# Minibinder variants against a Ralstonia ferredoxin

The target was the ferredoxin component of the naphthalene 1,2-dioxygenase/salicylate 5-hydroxylase systems from Ralstonia sp.

Target sequence: MTQNWIDAACLDDIPEGDVVGVKVNGKEIALYEVEGEIYATDNLCTHGAARMSDGFLEGREIECPLHQGRFDVCTGKALCTPLTKDIKTYPVKIENMRVMLKME

Starting binder sequence: SEEIERLAREIESELRRIKASFKFFLKLGPDMIEEQEIVLSRIKGNLDRAEYILNYLKENDPDFDREMEEEYFFMYGLYEILYERWLERANQ

Computed backbone of the complex, before any changes:
């Protein structure tokens, strides 16, 4: 499938320094605000029982609410054990106060 | 001092983690016993660290903020309630 820019949320709905979960094309996506920039990852943890939007964002690191794993929200890189798998990220742009994601 | 300032920031962070963990705990289904235990264990660890920092700051920081201590006790009380609820559920 081709990748398109898809409207995910109003920019004003993203809490400063925090994370919110949204649904985009049937996928659960987490949106993060870090120092004026918006980032996006899958919202579901690899085991499916936890959502990143229920976790703790500090700086550019999101901490899983169920396990003590952390990810860099900018790169998706897993930052500590026991995490071994990175989380998928999505390109983001802001257009007319809308958060746009590039996804399949 | 740098240490006092660092610990003050750390306990603020611990308390924010506890709040997030309580919010998540309330979203877990009643049959998710193992997940509930994991979250409660995390909260307890955060509370233990917060208690250590509080005791240090009370003794060493002339500008110690009692509002932080009140918040800690409130959260500890909530933890105890949820822990007892989990225990009852886990023993069924």
């Amino acid at each position: 499938m081709t990748q398109n820019w898809i409207d995910a949320a109003c920019l004003d709905d993203i809490p400063e320094g925090d994370v919110v979960g949204v649904k985009v094309n049937g996928k659960e996506i987490a949106l993060y605000e870090v120092e004026g920039e918006i980032y996006a990852t899958d919202n579901l943890c690899t085991h499916g029982a936890a959502r990143m939007s229920d976790g703790f964002l500090e700086g550019r690191e999101i901490e899983c609410p169920l396990h003590q794993g952390r990810f860099d929200v900018c790169t998706g890189k897993a930052l500590c054990t026991p995490l071994t798998k990175d989380i998928k990220t999505y390109p983001v742009k802001i257009e007319n106060m809308r958060v746009m994601l590039k996804m399949e | 001092s740098e240490e006092i300032e660092r610990l003050a920031r750390e306990i603020e962070s611990e308390l924010r983690r506890i709040k997030a963990s309580f919010k998540f705990f309330l979203k877990l289904g009643p049959d998710m016993i193992e997940e509930q235990e994991i979250v409660l264990s995390r909260i307890k660890g955060n509370l233990d660290r917060a208690e250590y920092i509080l005791n240090y700051l009370k003794e060493n920081d002339p500008d110690f903020d009692r509002e932080m201590e009140e918040e800690y006790f409130f959260m500890y009380g909530l933890y105890e309630i949820l822990y007892e609820r989990w225990l009852e559920r886990a023993n069924q």

All structures and binding outcomes described here came from computation, and none was measured.

## Helix 1 polar residues and the helix 2 face

In round 1, the R17K variant's predicted engagement with the target probably faded relative to the starting design. Arg17, on binder helix 1, had rested against target Phe56 and formed salt bridges with target Glu58 and Glu63. Lysine kept the Phe56 and Glu63 contacts but lost Glu58, perhaps because a single amino group spans two carboxylates less easily than arginine's broad guanidinium. The starting design remained the current lead.

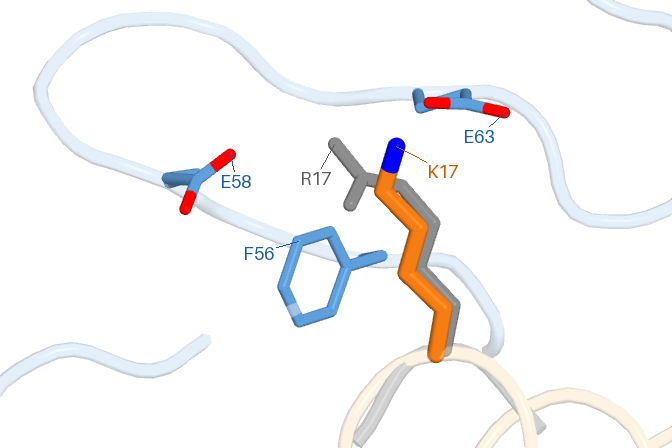
R17K, with the old side chain in gray, the new one in orange, and target Phe56, Glu58 and Glu63 in blue. Dashes in these pictures mark polar contacts in a single prediction; the text follows the consensus of the predictions, so the two can differ.

Adding E35A+I38W in round 2 was expected to make binding far weaker. Glu35 and Ile38, on binder helix 2, had both leaned on target Leu66, and the variant could not be placed reliably on the target. Alanine may have removed useful surface, or tryptophan may have crowded the leucine, but the two effects could not be separated.

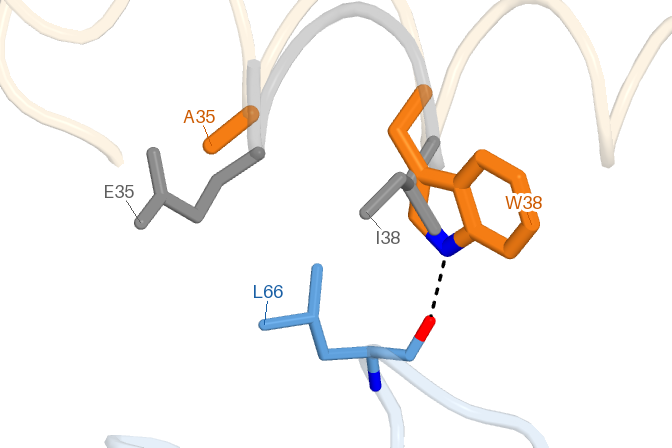
E35A+I38W, shown with target Leu66.

Round 3 tried R17W, which underperformed the current lead by a wide margin in the predictions. No dependable binding arrangement emerged to replace the one in which binder Arg17 met target Phe56, Glu58 and Glu63. A bulky, neutral indole cannot form salt bridges, so it plausibly suited this acidic patch much less than either arginine or lysine.

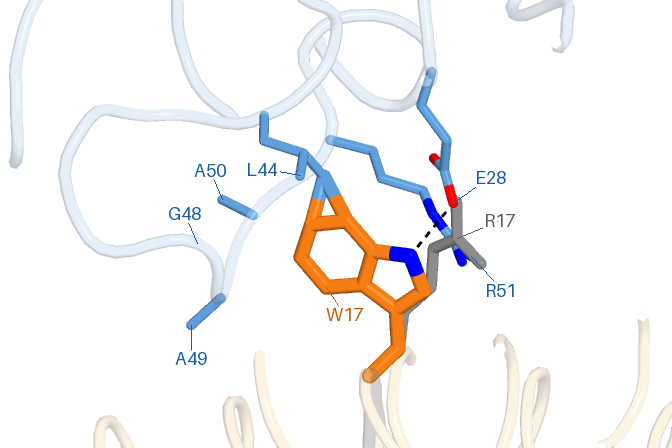
R17W, with the old binder laid onto the new pose and target Glu28, Leu44 and Gly48 through Arg51 drawn.

Put simply, S13K in round 4 made the modelled binder stick less tightly. Binder Ser13 had hydrogen-bonded to target Glu58. Lysine instead formed a salt bridge with that glutamate and lay against both it and target Phe56, while binder Arg17 lost its own bridge to Glu58. The two positive side chains, a helical turn apart, may have competed for one carboxylate.

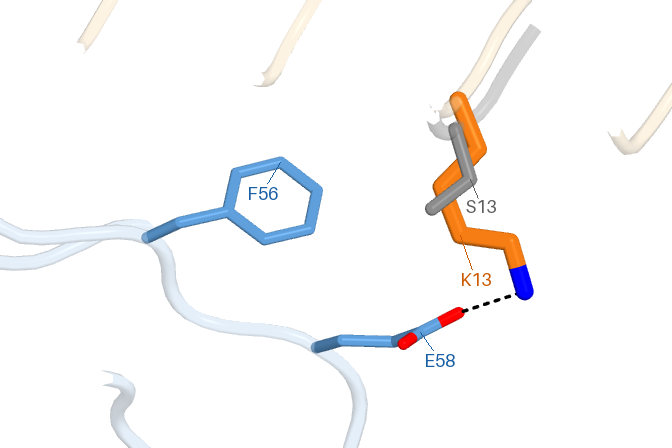
S13K, shown with target Phe56 and Glu58.

## Around the target's Pro65 and Leu66 loop

Against the target, the E35V+R42W variant of round 5 was computed to perform worse than the current lead. Binder Arg42 had formed a salt bridge with target Glu63, hydrogen-bonded to the backbone of target Cys64 and Pro65, and rested on that proline. Tryptophan traded all of this for contact with target Gln68. Binder Val35 only grazed target Leu66, although binder Ala20 gained contact with target Phe56. Either replacement could have caused the decline.

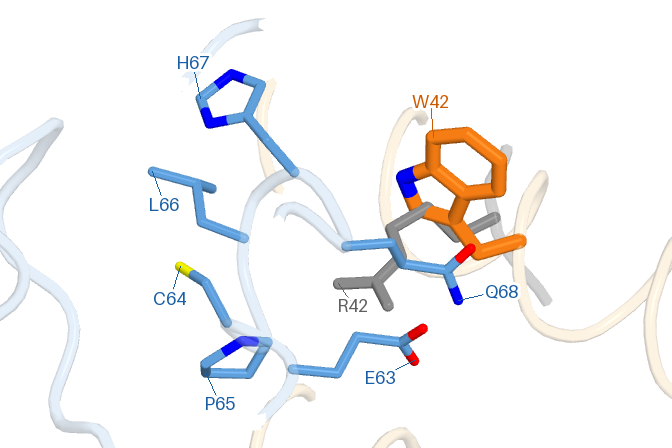
R42W, shown with target Glu63 through Gln68.

For R42Y in round 6, the call was that predicted binding stayed about flat. Tyrosine gave up arginine's salt bridge and loop contacts, but hydrogen-bonded to target Glu63 and lay against target Gln68. Elsewhere, binder Phe24 lost contact with target Asp54. The gains and losses apparently balanced, and the replacement was not kept.

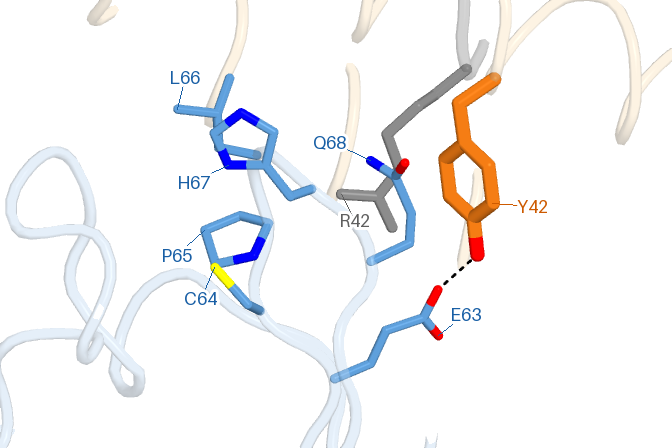
R42Y, shown with target Glu63 through Gln68.

In round 7, the F24H variant's modelled engagement with the target faded sharply. Phe24, on binder helix 1, had nestled among target Ala50, Asp54, Pro65 and Leu66, whereas the histidine variant had no trustworthy placement. The smaller, more polar ring was probably a poor substitute against the nonpolar proline and leucine.

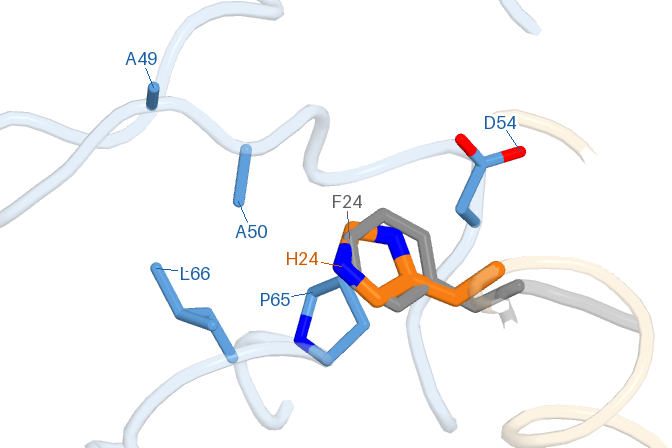
F24H, shown with target Ala49, Ala50, Asp54, Pro65 and Leu66.

Adding R42N in round 8 was predicted to make binding tighter. In place of arginine's contacts with target Glu63, Cys64 and Pro65, asparagine hydrogen-bonded to the backbone of target Leu66 and sat against target Gln68. Tyrosine and tryptophan had also reached Gln68, so the likelier advantage was a compact amide that fitted beside the loop backbone. This variant became the current lead.

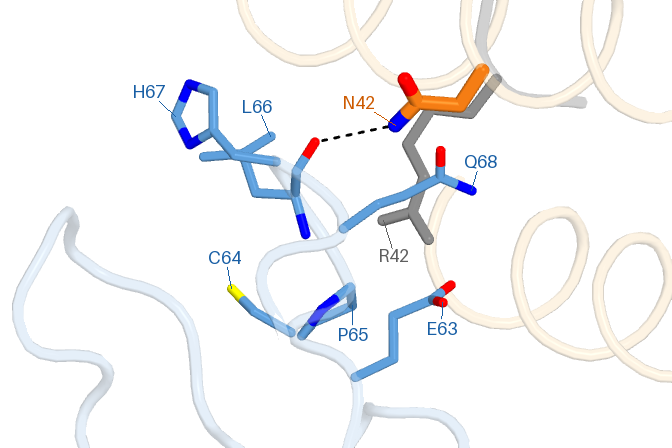
R42N, shown with target Glu63 through Gln68.

## Across the Phe56 and Leu66 patches

Round 9 combined R17K+F24L, and its computed standing was far below the current lead. Binder Arg17 had engaged target Phe56, Glu58 and Glu63, while binder Phe24 had covered target Asp54, Pro65 and Leu66. The variant's position on the target was too uncertain to assign contacts. R17K alone had been only a probable loss in the starting design, which suggested that removing the aromatic ring added to the damage, though F24L was never tried alone.

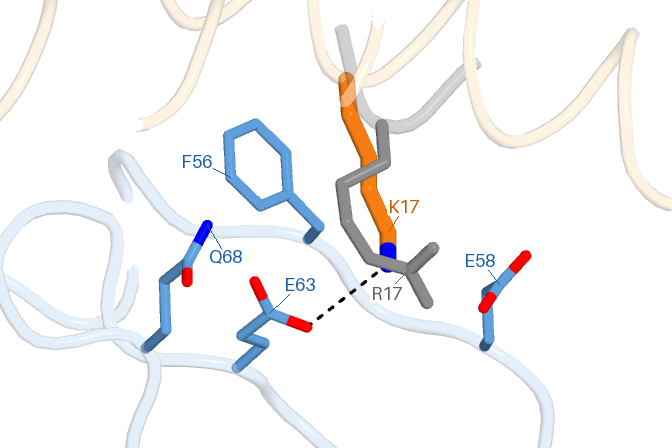
R17K, shown with target Phe56, Glu58, Glu63 and Gln68.

In plain terms, R17V+I38W in round 10 was expected to make the binder stick far less tightly. Again no reliable complex emerged. Valine could not reproduce the salt bridges of binder Arg17, and tryptophan may have been too large for the place binder Ile38 held beside target Leu66. Both variants containing I38W fared badly, but each carried another replacement that could have been responsible.

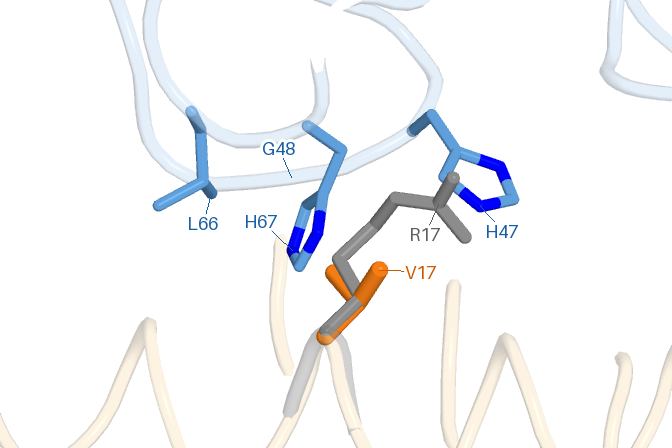
R17V, with the old binder laid onto the new pose and target His47, Gly48, Leu66 and His67 drawn.

## The middle of helix 1 and positions outside the interface

In round 11, the A20V+S21Q variant was predicted to perform better against the target than the current lead. Binder Ala20 had touched target Phe56, and valine extended that contact to target Gly55. Binder Ser21 had made no lasting contact, and glutamine only brushed target Gln68. Valine's extra methyl groups may have filled space over the glycine, though neither replacement was isolated. Both were carried forward alongside R42N.

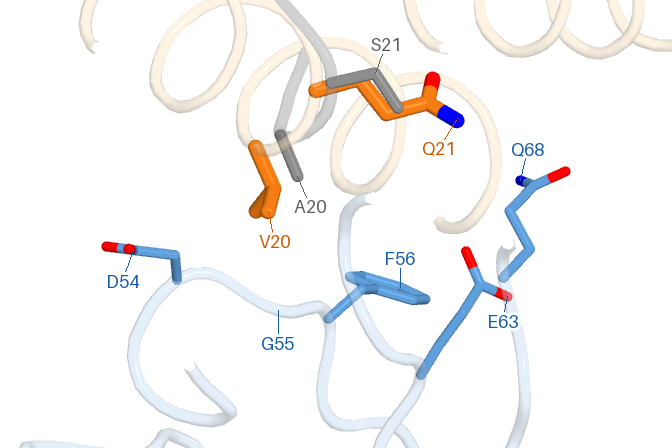
A20V+S21Q, shown with target Asp54, Gly55, Phe56, Glu63 and Gln68.

The call for I11A+I53L in round 12 was that computed binding went slightly up. Neither binder position 11 on helix 1 nor 53 on helix 2 touched the target consistently, before or after, so their own contacts did not explain the result. A hydrogen bond did appear between binder Asn46 and target Gln68, possibly through a small shift of the helices. The pair joined the current lead.

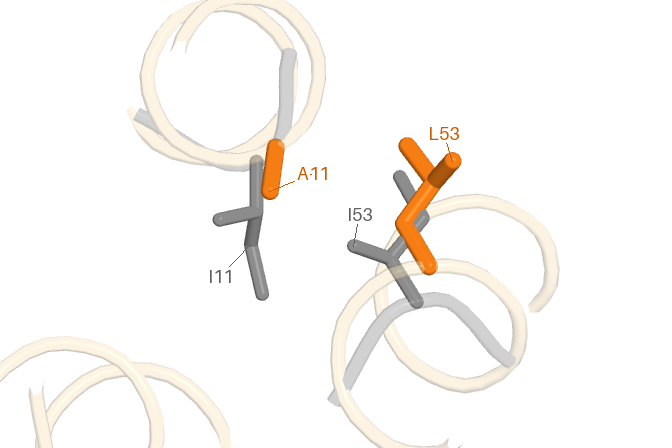
I11A+I53L, with no target residue close enough to be drawn.

## Contacts around target Leu66, Gln68 and Phe56

In round 13, the I38T+N46S variant's predicted engagement remained about steady. Binder Ile38 had contacted target Leu66 and His67, and the smaller threonine kept only Leu66. Serine lost the hydrogen bond that binder Asn46 had made to target Gln68. Meanwhile, binder Gln21 gained a hydrogen bond to the backbone of target Pro65, and binder Arg17 settled against target Glu63 while losing its bridge to target Glu58. These shifts may have offset one another, and the current lead was unchanged.

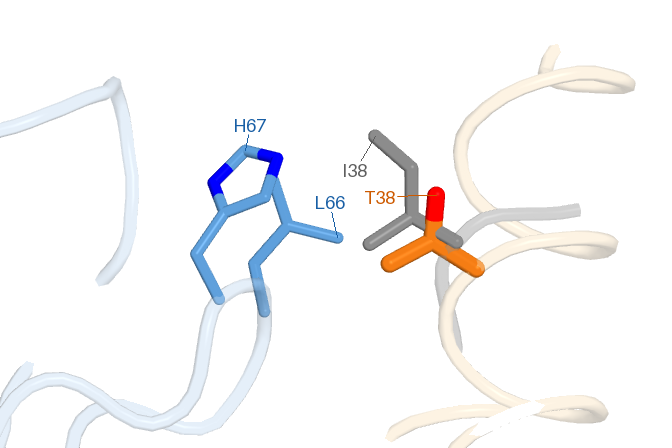
I38T, shown with target Leu66 and His67.

Adding V20M+N42W in round 14 was expected to make binding far weaker. Where binder Val20 had sat against target Gly55 and Phe56, methionine only skimmed them and target Asp54. Tryptophan kept contact with target Gln68 but lost the hydrogen bond to the target Leu66 backbone. Binder Arg16 also lost its contact with target Phe56 and its salt bridge to target Glu58, and binder Asn46 lost its bond to Gln68. Losses on both helices suggested that one or both larger side chains had pushed the binder out of position.

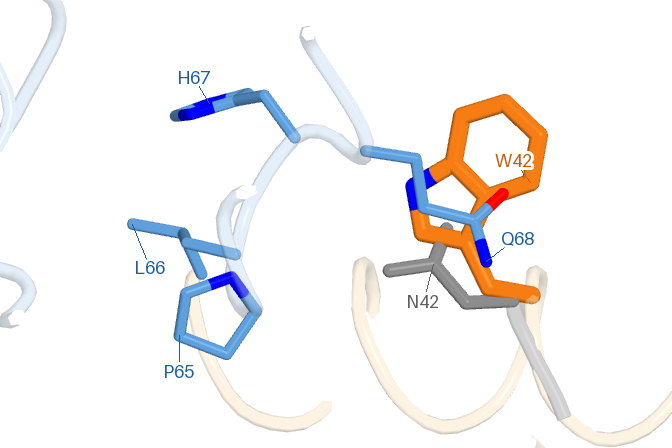
N42W, shown with target Pro65, Leu66, His67 and Gln68.

## The whole interface

The best design was the lead from round 12, carrying I11A+A20V+S21Q+R42N+I53L. It was predicted to bind far better than the starting design, and its interface was modelled with confidence.

Final binder sequence: SEEIERLAREAESELRRIKVQFKFFLKLGPDMIEEQEIVLSNIKGNLDRAEYLLNYLKENDPDFDREMEEEYFFMYGLYEILYERWLERANQ

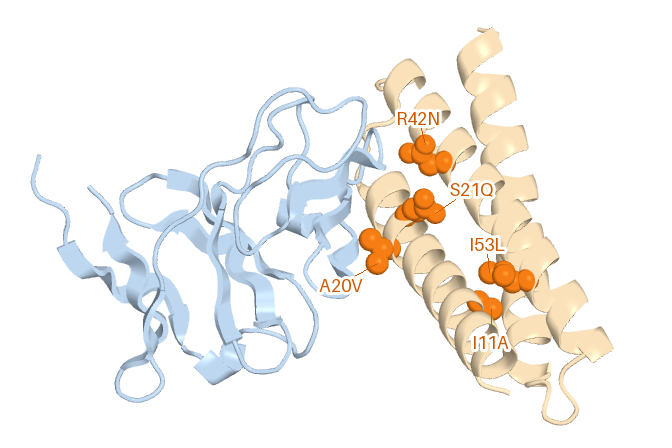
The whole final complex, with the target in pale blue, the binder in pale orange and the side chains that differ from the start as orange spheres.

On binder helix 1, the predictions favored arginines at 16 and 17, lying against target Phe56 and pairing with target Glu58, with Arg17 also reaching target Glu63. They favored a small hydrogen-bonding serine at 13 and phenylalanine at 24, against target Asp54, Pro65 and Leu66. A compact valine at 20, introduced together with Gln21, covered target Gly55 and Phe56. Binder Lys27 paired with target Asp54, although it and Arg16 were never varied.

On binder helix 2, the predictions favored a short polar asparagine at 42, bonded to the target Leu66 backbone. Binder Glu35 and Ile38 covered that leucine and binder Asn46 bonded to target Gln68, though the smaller pair of Thr38 and Ser46 was tolerated.

The predictions argued against replacing binder Arg17 or Phe24 and against adding a lysine at 13. Every variant with tryptophan at 17, 38 or 42, or methionine at 20, also lost ground, although among these bulky replacements only R17W was tried alone.